Biochemist: A threonine on one strand of our target, a tail fiber protein, sits against an asparagine, an isoleucine and a leucine from a helical minibinder of 66 residues.

The target sequence is MSLILQDTYGRPPTGDFLLHIYRRGKLIEVIDEKNLIVDNSKLIHARLLGGDVTNRSVTQIGFGTNPAPPTGGNTALTGAFVKLIDTVSYPATNQVRFAFSLGTAEANGMAISEFGLLTAGNMLYARKVRSAPLNKESDLTFAGTWTINF

The starting design is NSEDLKFMIEELIFLAENIIILIEQLRQSGGGEESEQIIEKLIDLIEQFIEQAEWAIEEYEEQQQQ

This is the structural model for those sequences.
């Protein structure tokens, strides 16, 4: 009989990672792919729902160097450049969207292999790995959104 | 290519939309650290907008010479 109760609950959350990469303002690559919402997201959700909210909202985007495939047990990015998310929006009732960017002065010289959503307390919420490292240079800029569907 | 300018303008629109969102958030903020963070984000996005616009002008001028 627990199957009947499970049929009334929605699907687990999913993430959509959209990244536009520009060289001198011209679009050279689009990544539009699913990502991994890591196991610690369950802790984050539970605490936020229960009102224990200090430093638990997703407020940051990270660009890191670890190329290892994502796993639920991931807890951090490696050597990451971290910055505040530009905006948070709610395009649909079941969505939160995080807009982010990486400018000409940021993260230059990094071999960026991974991306992460981080809480204000630096807990990893979601991780995306790029198939090859991207060598950040000053004429490359990034713009994107990370959307979580509930 | 012929779609380069379109995509460059689409980025400008995206930047402008996010700037508007931040301005609304600034108007609602109570001051202090929250307002300062929103202002820093605004400065960053406006600098990106200006830079992207300069590149778009260069691309437009190149296409007019072809």
């Amino acid at each position: 009989m627990s199957l009947i109760l499970q049929d009334t609950y929605g699907r687990p959350p999913t993430g959509d990672f959209l990244l536009h990469i520009y060289r001198r303002g011209k679009l050279i690559e689009v990544i539009d792919e699913k990502n991994l919402i890591v196991d610690n997201s369950k802790l984050i959700h539970a605490r936020l729902l229960g009102g224990d909210v200090t430093n638990r909202s997703v407020t940051q985007i990270g660009f890191g160097t670890n190329p290892a495939p994502p796993t639920g047990g991931n807890t951090a990015l490696t050597g990451a450049f971290v910055k505040l998310i530009d905006t948070v929006s709610y395009p649909a009732t079941n969505q939160v969207r995080f807009a982010f960017s990486l400018g000409t002065a940021e993260a230059n010289g990094m071999a960026i292999s991974e991306f992460g959503l981080l809480t204000a307390g630096n807990m990893l919420y979601a991780r995306k790995v790029r198939s090859a490292p991207l060598n950040k240079e000053s004429d490359l800029t990034f713009a994107g959104t990370w959307t979580i569907n509930f | 290519n012929s779609e380069d300018l379109k995509f460059m303008i689409e980025e400008l629109i995206f930047l402008a939309e996010n700037i508007i969102i931040l301005i609304e958030q600034l108007r609602q903020s109570g001051g202090g650290e929250e307002s300062e963070q929103i202002i820093e984000k605004l400065i960053d996005l406006i600098e990106q907008f200006i830079e992207q616009a300069e590149w778009a002008i260069e691309e437009y001028e190149e296409q007019q010479q072809q």

How is each edit to the binder judged?

Structural biologist: Against the current lead, which begins as the starting design. Structures and binding outcomes alike are computed, not measured.

Biochemist: Is binding impaired by F14T with L22K, both in helix 1?

Structural biologist: Yes, predicted binding is badly impaired. In the current lead, F14 rests on the target's A143 and T145, and L22 on that threonine, T87. Both become polar, and the variant has no reliable placement, so I can't apportion the loss.

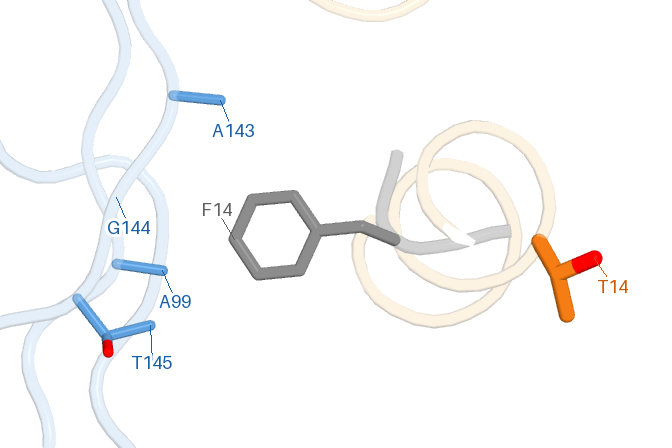
F14T overlaid on the earlier design's pose, with the old side chain gray, the new one orange, and target A99, A143, G144 and T145 blue. Only one of the repeated predictions is pictured each time, with dashes for its possible hydrogen bonds; a bond that most other predictions lack is treated as absent in the text.

Biochemist: Which direction does binding move with D44N, in helix 2?

Structural biologist: Nowhere much; the prediction stays flat. D44 forms a salt bridge with target K83 but lies near the target's acidic D86 and E106. Neutral asparagine only grazes the surface, so losing attraction and repulsion together may even out.

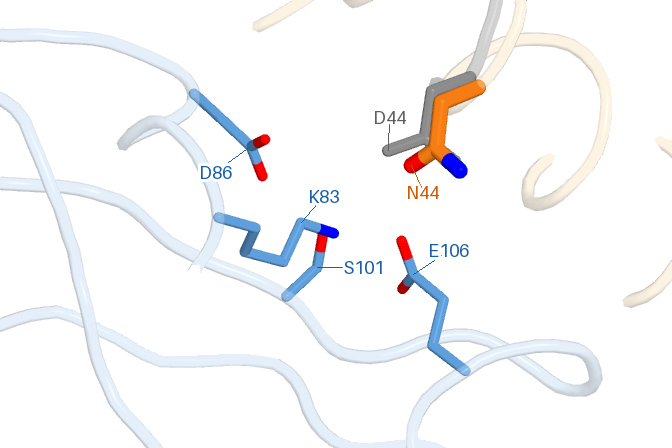
D44N beside target K83, D86, S101 and E106.

Biochemist: Would F14H be worth keeping?

Structural biologist: Not especially; modelled binding barely changes. Histidine gives up the packing against target A143 and T145 and finds no lasting replacement, which suggests those contacts are dispensable here.

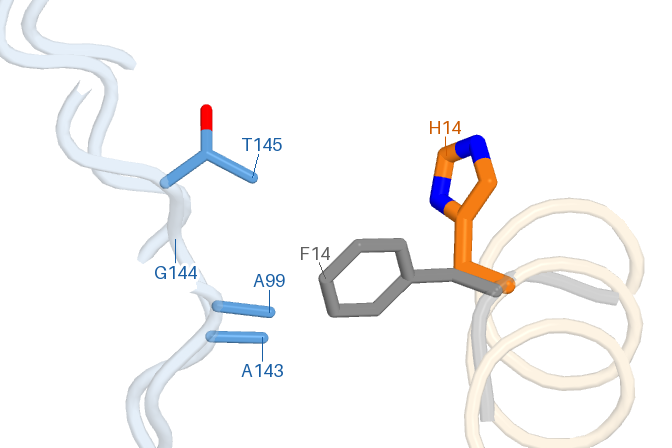
F14H beside target A99, A143, G144 and T145.

Biochemist: Briefly, how does I21M with E51R change binding?

Structural biologist: It sharply erodes predicted binding. In helix 1, methionine still leans on target T87. In helix 2, E51's hydrogen bond and packing with target T104 dwindle to a glancing contact from arginine. Binder D44 also loses its salt bridge, and binder Q48 its hydrogen bond to target S101. That hints at a disturbed helix 2, though neither edit is tested alone.

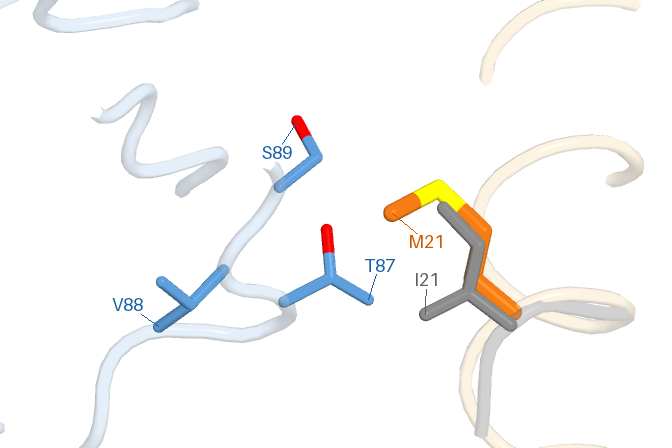
I21M beside target T87, V88 and S89.

Biochemist: Does binding suffer when Q25D accompanies D44N?

Structural biologist: Yes, it is predicted to weaken. Q25, in helix 1, just brushes target V88, while aspartate holds no contact. N44 again lacks the salt bridge, and binder Q37 leaves target L84. Since D44N alone is neutral, Q25D or the combination seems responsible.

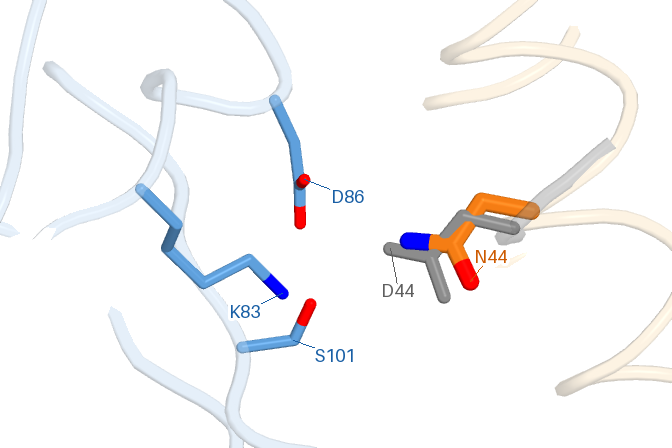
D44N beside target K83, D86 and S101.

Biochemist: Which way does binding go with E58D?

Structural biologist: It stays about level in the prediction. E58, late in helix 2, forms a salt bridge with target R24, which the shorter aspartate doesn't maintain. That bridge apparently adds little, as is common for surface charge pairs.

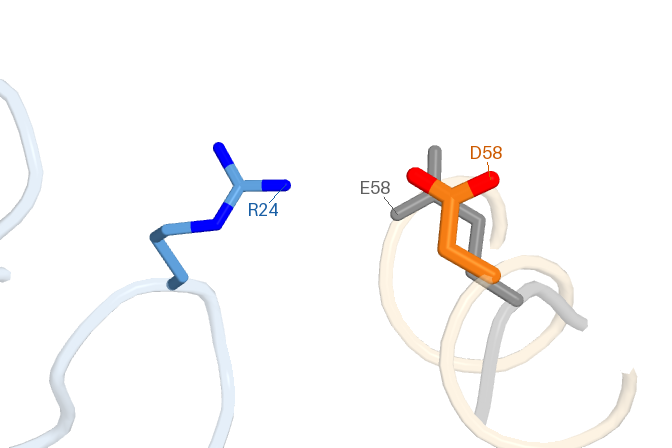
E58D beside target R24.

Biochemist: Would Q48T with W55Q be worth adopting?

Structural biologist: No, computed binding declines steeply. On helix 2, Q48 hydrogen-bonds to target S101, and W55 lies across target R24, G25 and T104. The variant can't be placed with confidence. Threonine's shorter reach, the missing broad ring, or both could be the cause.

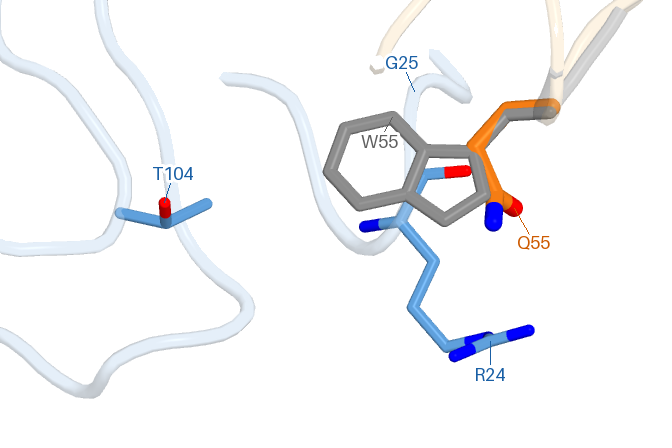
W55Q overlaid on the earlier design's pose, beside target R24, G25 and T104.

Biochemist: What does L22I do to binding?

Structural biologist: It greatly erodes predicted binding. Leucine nestles against target T87, whereas with isoleucine no dependable pose emerges. The two are equal in size and similarly hydrophobic, so shape probably matters: isoleucine branches next to the backbone and suits a helix less well.

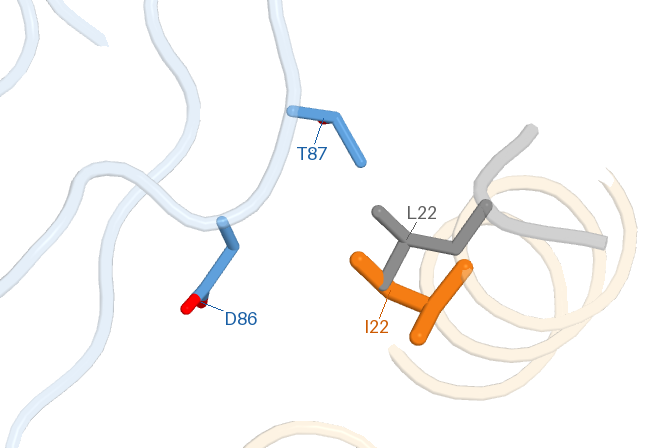
L22I beside target D86 and T87.

Biochemist: Is binding impaired by F7N, in helix 1?

Structural biologist: Not at all; predicted binding is enhanced, and this becomes the current lead. Both side chains sit against target L27, so the contacts don't explain the gain. Perhaps a smaller, polar residue is easier to accommodate there.

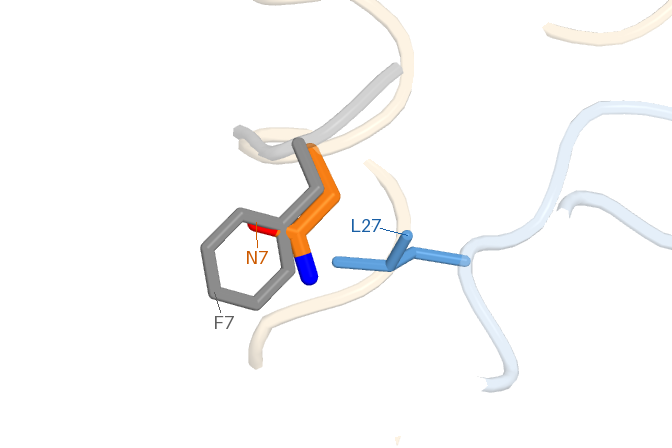
F7N beside target L27.

Biochemist: Which direction does binding move with N7S plus M8I?

Structural biologist: Far downward in the model, so N7 and M8 stay. Serine trades packing against target L27 for a hydrogen bond to its backbone, and isoleucine keeps methionine's contacts with target G25 and K26. Nothing there clearly accounts for the drop.

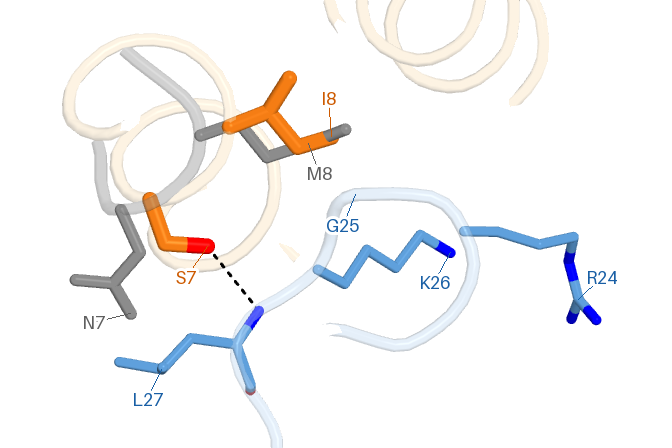
N7S and M8I beside target R24, G25, K26 and L27.

Biochemist: Would I21V with L22M be worth keeping?

Structural biologist: No, expected binding falls a long way. I21 and L22 both press on target T87, and their replacements yield no trustworthy pose. This fits a preference for leucine at binder position 22, although valine may contribute to the loss.

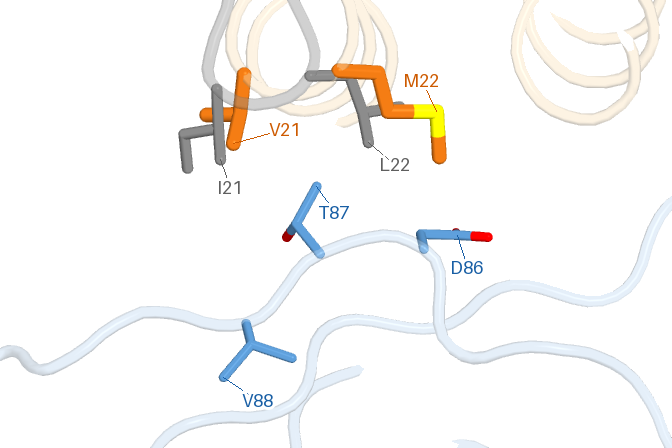
I21V and L22M beside target D86, T87 and V88.

Biochemist: How does E58R with E59R affect binding?

Structural biologist: It severely erodes modelled binding. The glutamates pair with target R24 and K26, respectively. Neither arginine keeps a contact, and binder F14 slips off target T145. Positive charges facing this basic patch are probably repelled.

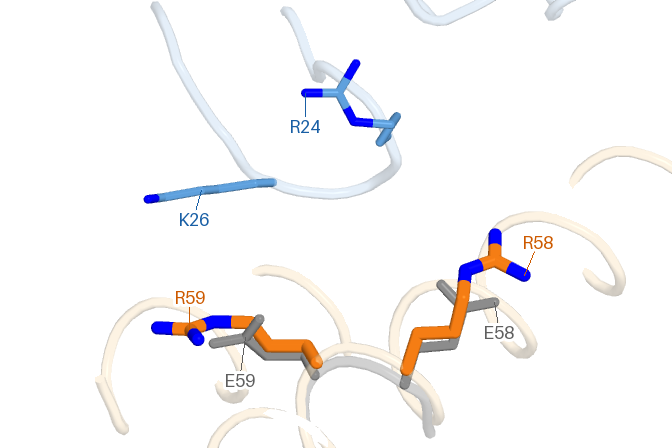
E58R and E59R beside target R24 and K26.

Biochemist: Does E11L with Q37T impair binding?

Structural biologist: No, predicted binding improves, and both edits join F7N in the current lead. In helix 1, leucine packs against target Y22 as glutamate does, plausibly making a better partner for the ring without burying a charge. In helix 2, threonine only skims target L84, where glutamine makes fuller contact. Neither edit can be credited separately.

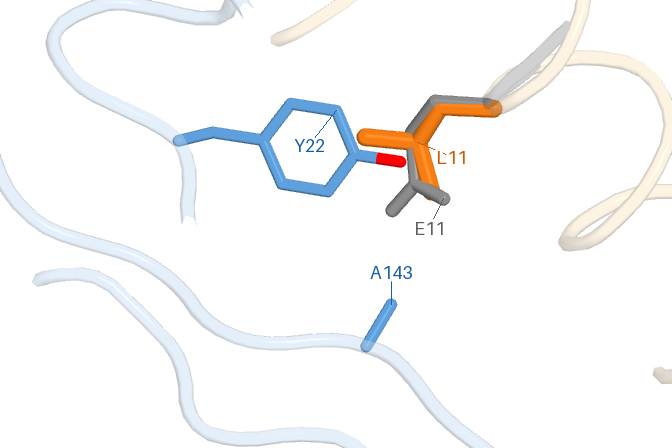
E11L beside target Y22 and A143.

Biochemist: Where does D4L take binding?

Structural biologist: Downward, by prediction. Either residue, early in helix 1, rests against target K26, but leucine has no charge to complement it. Binder M8 also loses touch with that lysine, while binder Q52 swaps its hydrogen bond from the target's G25 backbone to T141. A looser hold around that turn may be the cost.

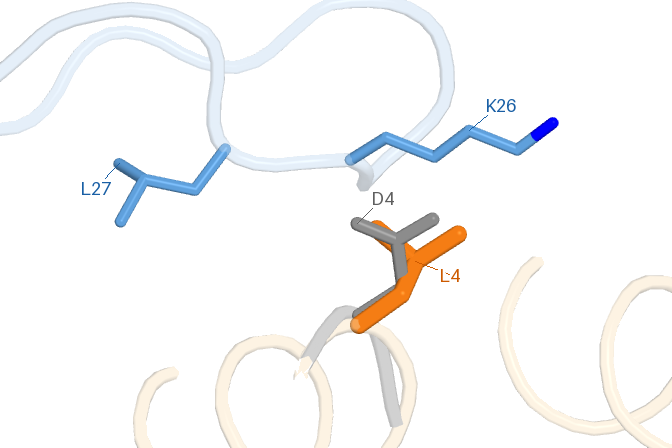
D4L beside target K26 and L27.

Biochemist: Is F14N with Q48N worth adopting?

Structural biologist: No, computed binding declines drastically. In the current lead, F14 covers target A143, G144 and T145, and Q48 hydrogen-bonds to target S101. With both shortened to asparagine, the binder's placement is uncertain, and either edit could be responsible.

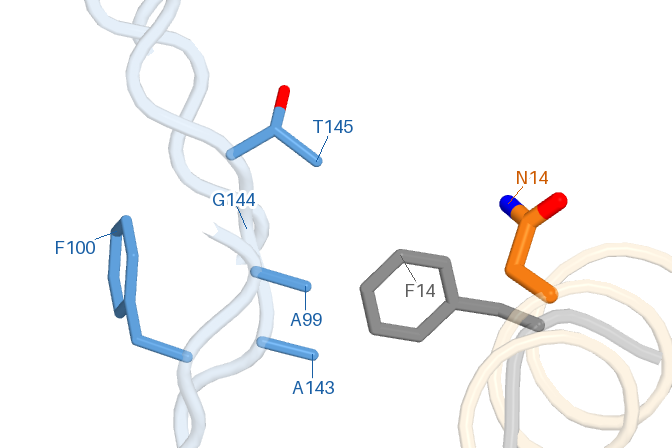
F14N overlaid on the earlier design's pose, beside target A99, F100, A143, G144 and T145.

Biochemist: How does F14A with K41N change binding?

Structural biologist: It heavily erodes predicted binding, leaving no reliable pose. Alanine removes the ring lying over target A143 to T145. In helix 2, asparagine replaces a long lysine that runs along target L84 and D86 and hydrogen-bonds to the target's I85 backbone. Lost reach at either site may matter.

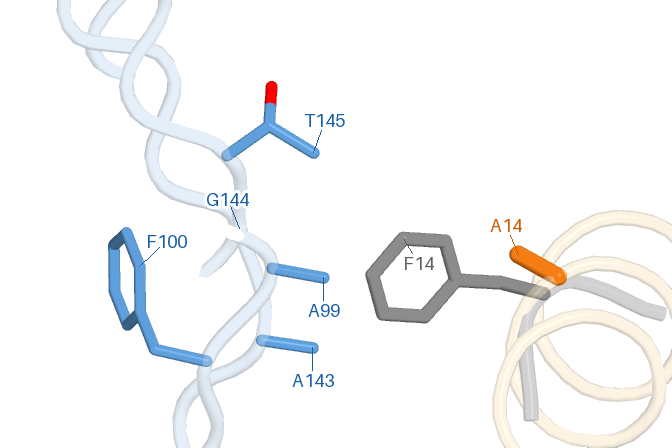
F14A overlaid on the earlier design's pose, beside target A99, F100, A143, G144 and T145.

Biochemist: Is binding impaired by L11F with E62H?

Structural biologist: No, predicted binding is roughly preserved, so the current lead stands. Phenylalanine keeps the contact with target Y22 and adds A143, while binder F14 shifts from target T145 to A99. Near the end of helix 2, histidine drops E62's faint contact with target K26. These changes may be minor or may offset each other.

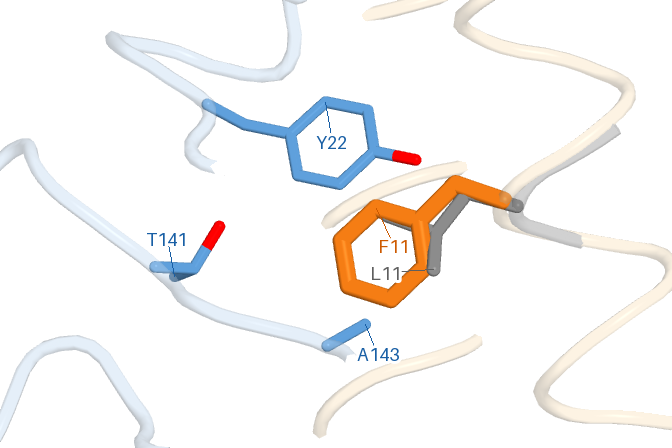
L11F beside target Y22, T141 and A143.

Biochemist: Which design comes out best overall?

Structural biologist: The one carrying F7N, E11L and Q37T. It is predicted to bind far better than the start, with a confidently modelled interface.

Its sequence is NSEDLKNMIELLIFLAENIIILIEQLRQSGGGEESETIIEKLIDLIEQFIEQAEWAIEEYEEQQQQ

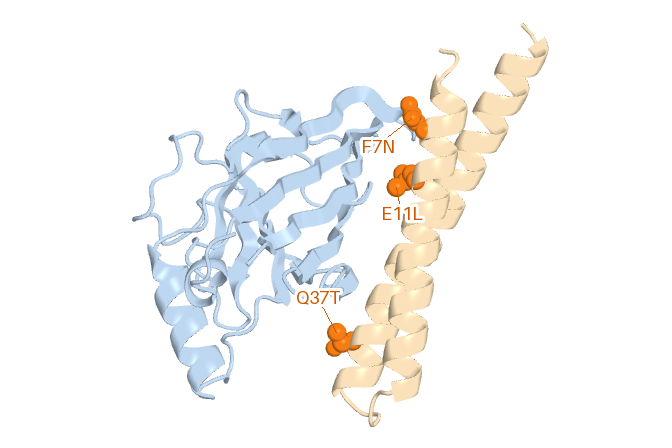
The final complex, with the target pale blue, the binder pale orange, and the side chains from F7N, E11L and Q37T as orange spheres.

Biochemist: So what does this target want from a binder?

Structural biologist: On binder helix 1, the predictions favor asparagine over phenylalanine at position 7, against target L27, and aspartate over leucine at 4, near target K26. Binder N18, I21 and L22 gather around target T87, where the leucine's exact shape seems to count. A hydrophobic residue at binder position 11 appears to suit target Y22, though that gain comes paired with Q37T. Binder position 14 accepts phenylalanine or histidine; smaller residues fare badly, but are only tried alongside other edits.

On helix 2, the favored design keeps long polar side chains at K41, Q48, E51 and Q52 for hydrogen bonds, W55 over target R24 and G25, and acidic residues at 58 and 59 facing target R24 and K26. Support for these comes mainly from contacts and paired edits, and the salt bridge from binder D44 or E58 can each be lost alone at little predicted cost. The predictions argue against paired arginines facing the basic patch, against shortening contact residues together across positions 14, 41, 48 and 55, and against assuming that isoleucine can stand in for leucine.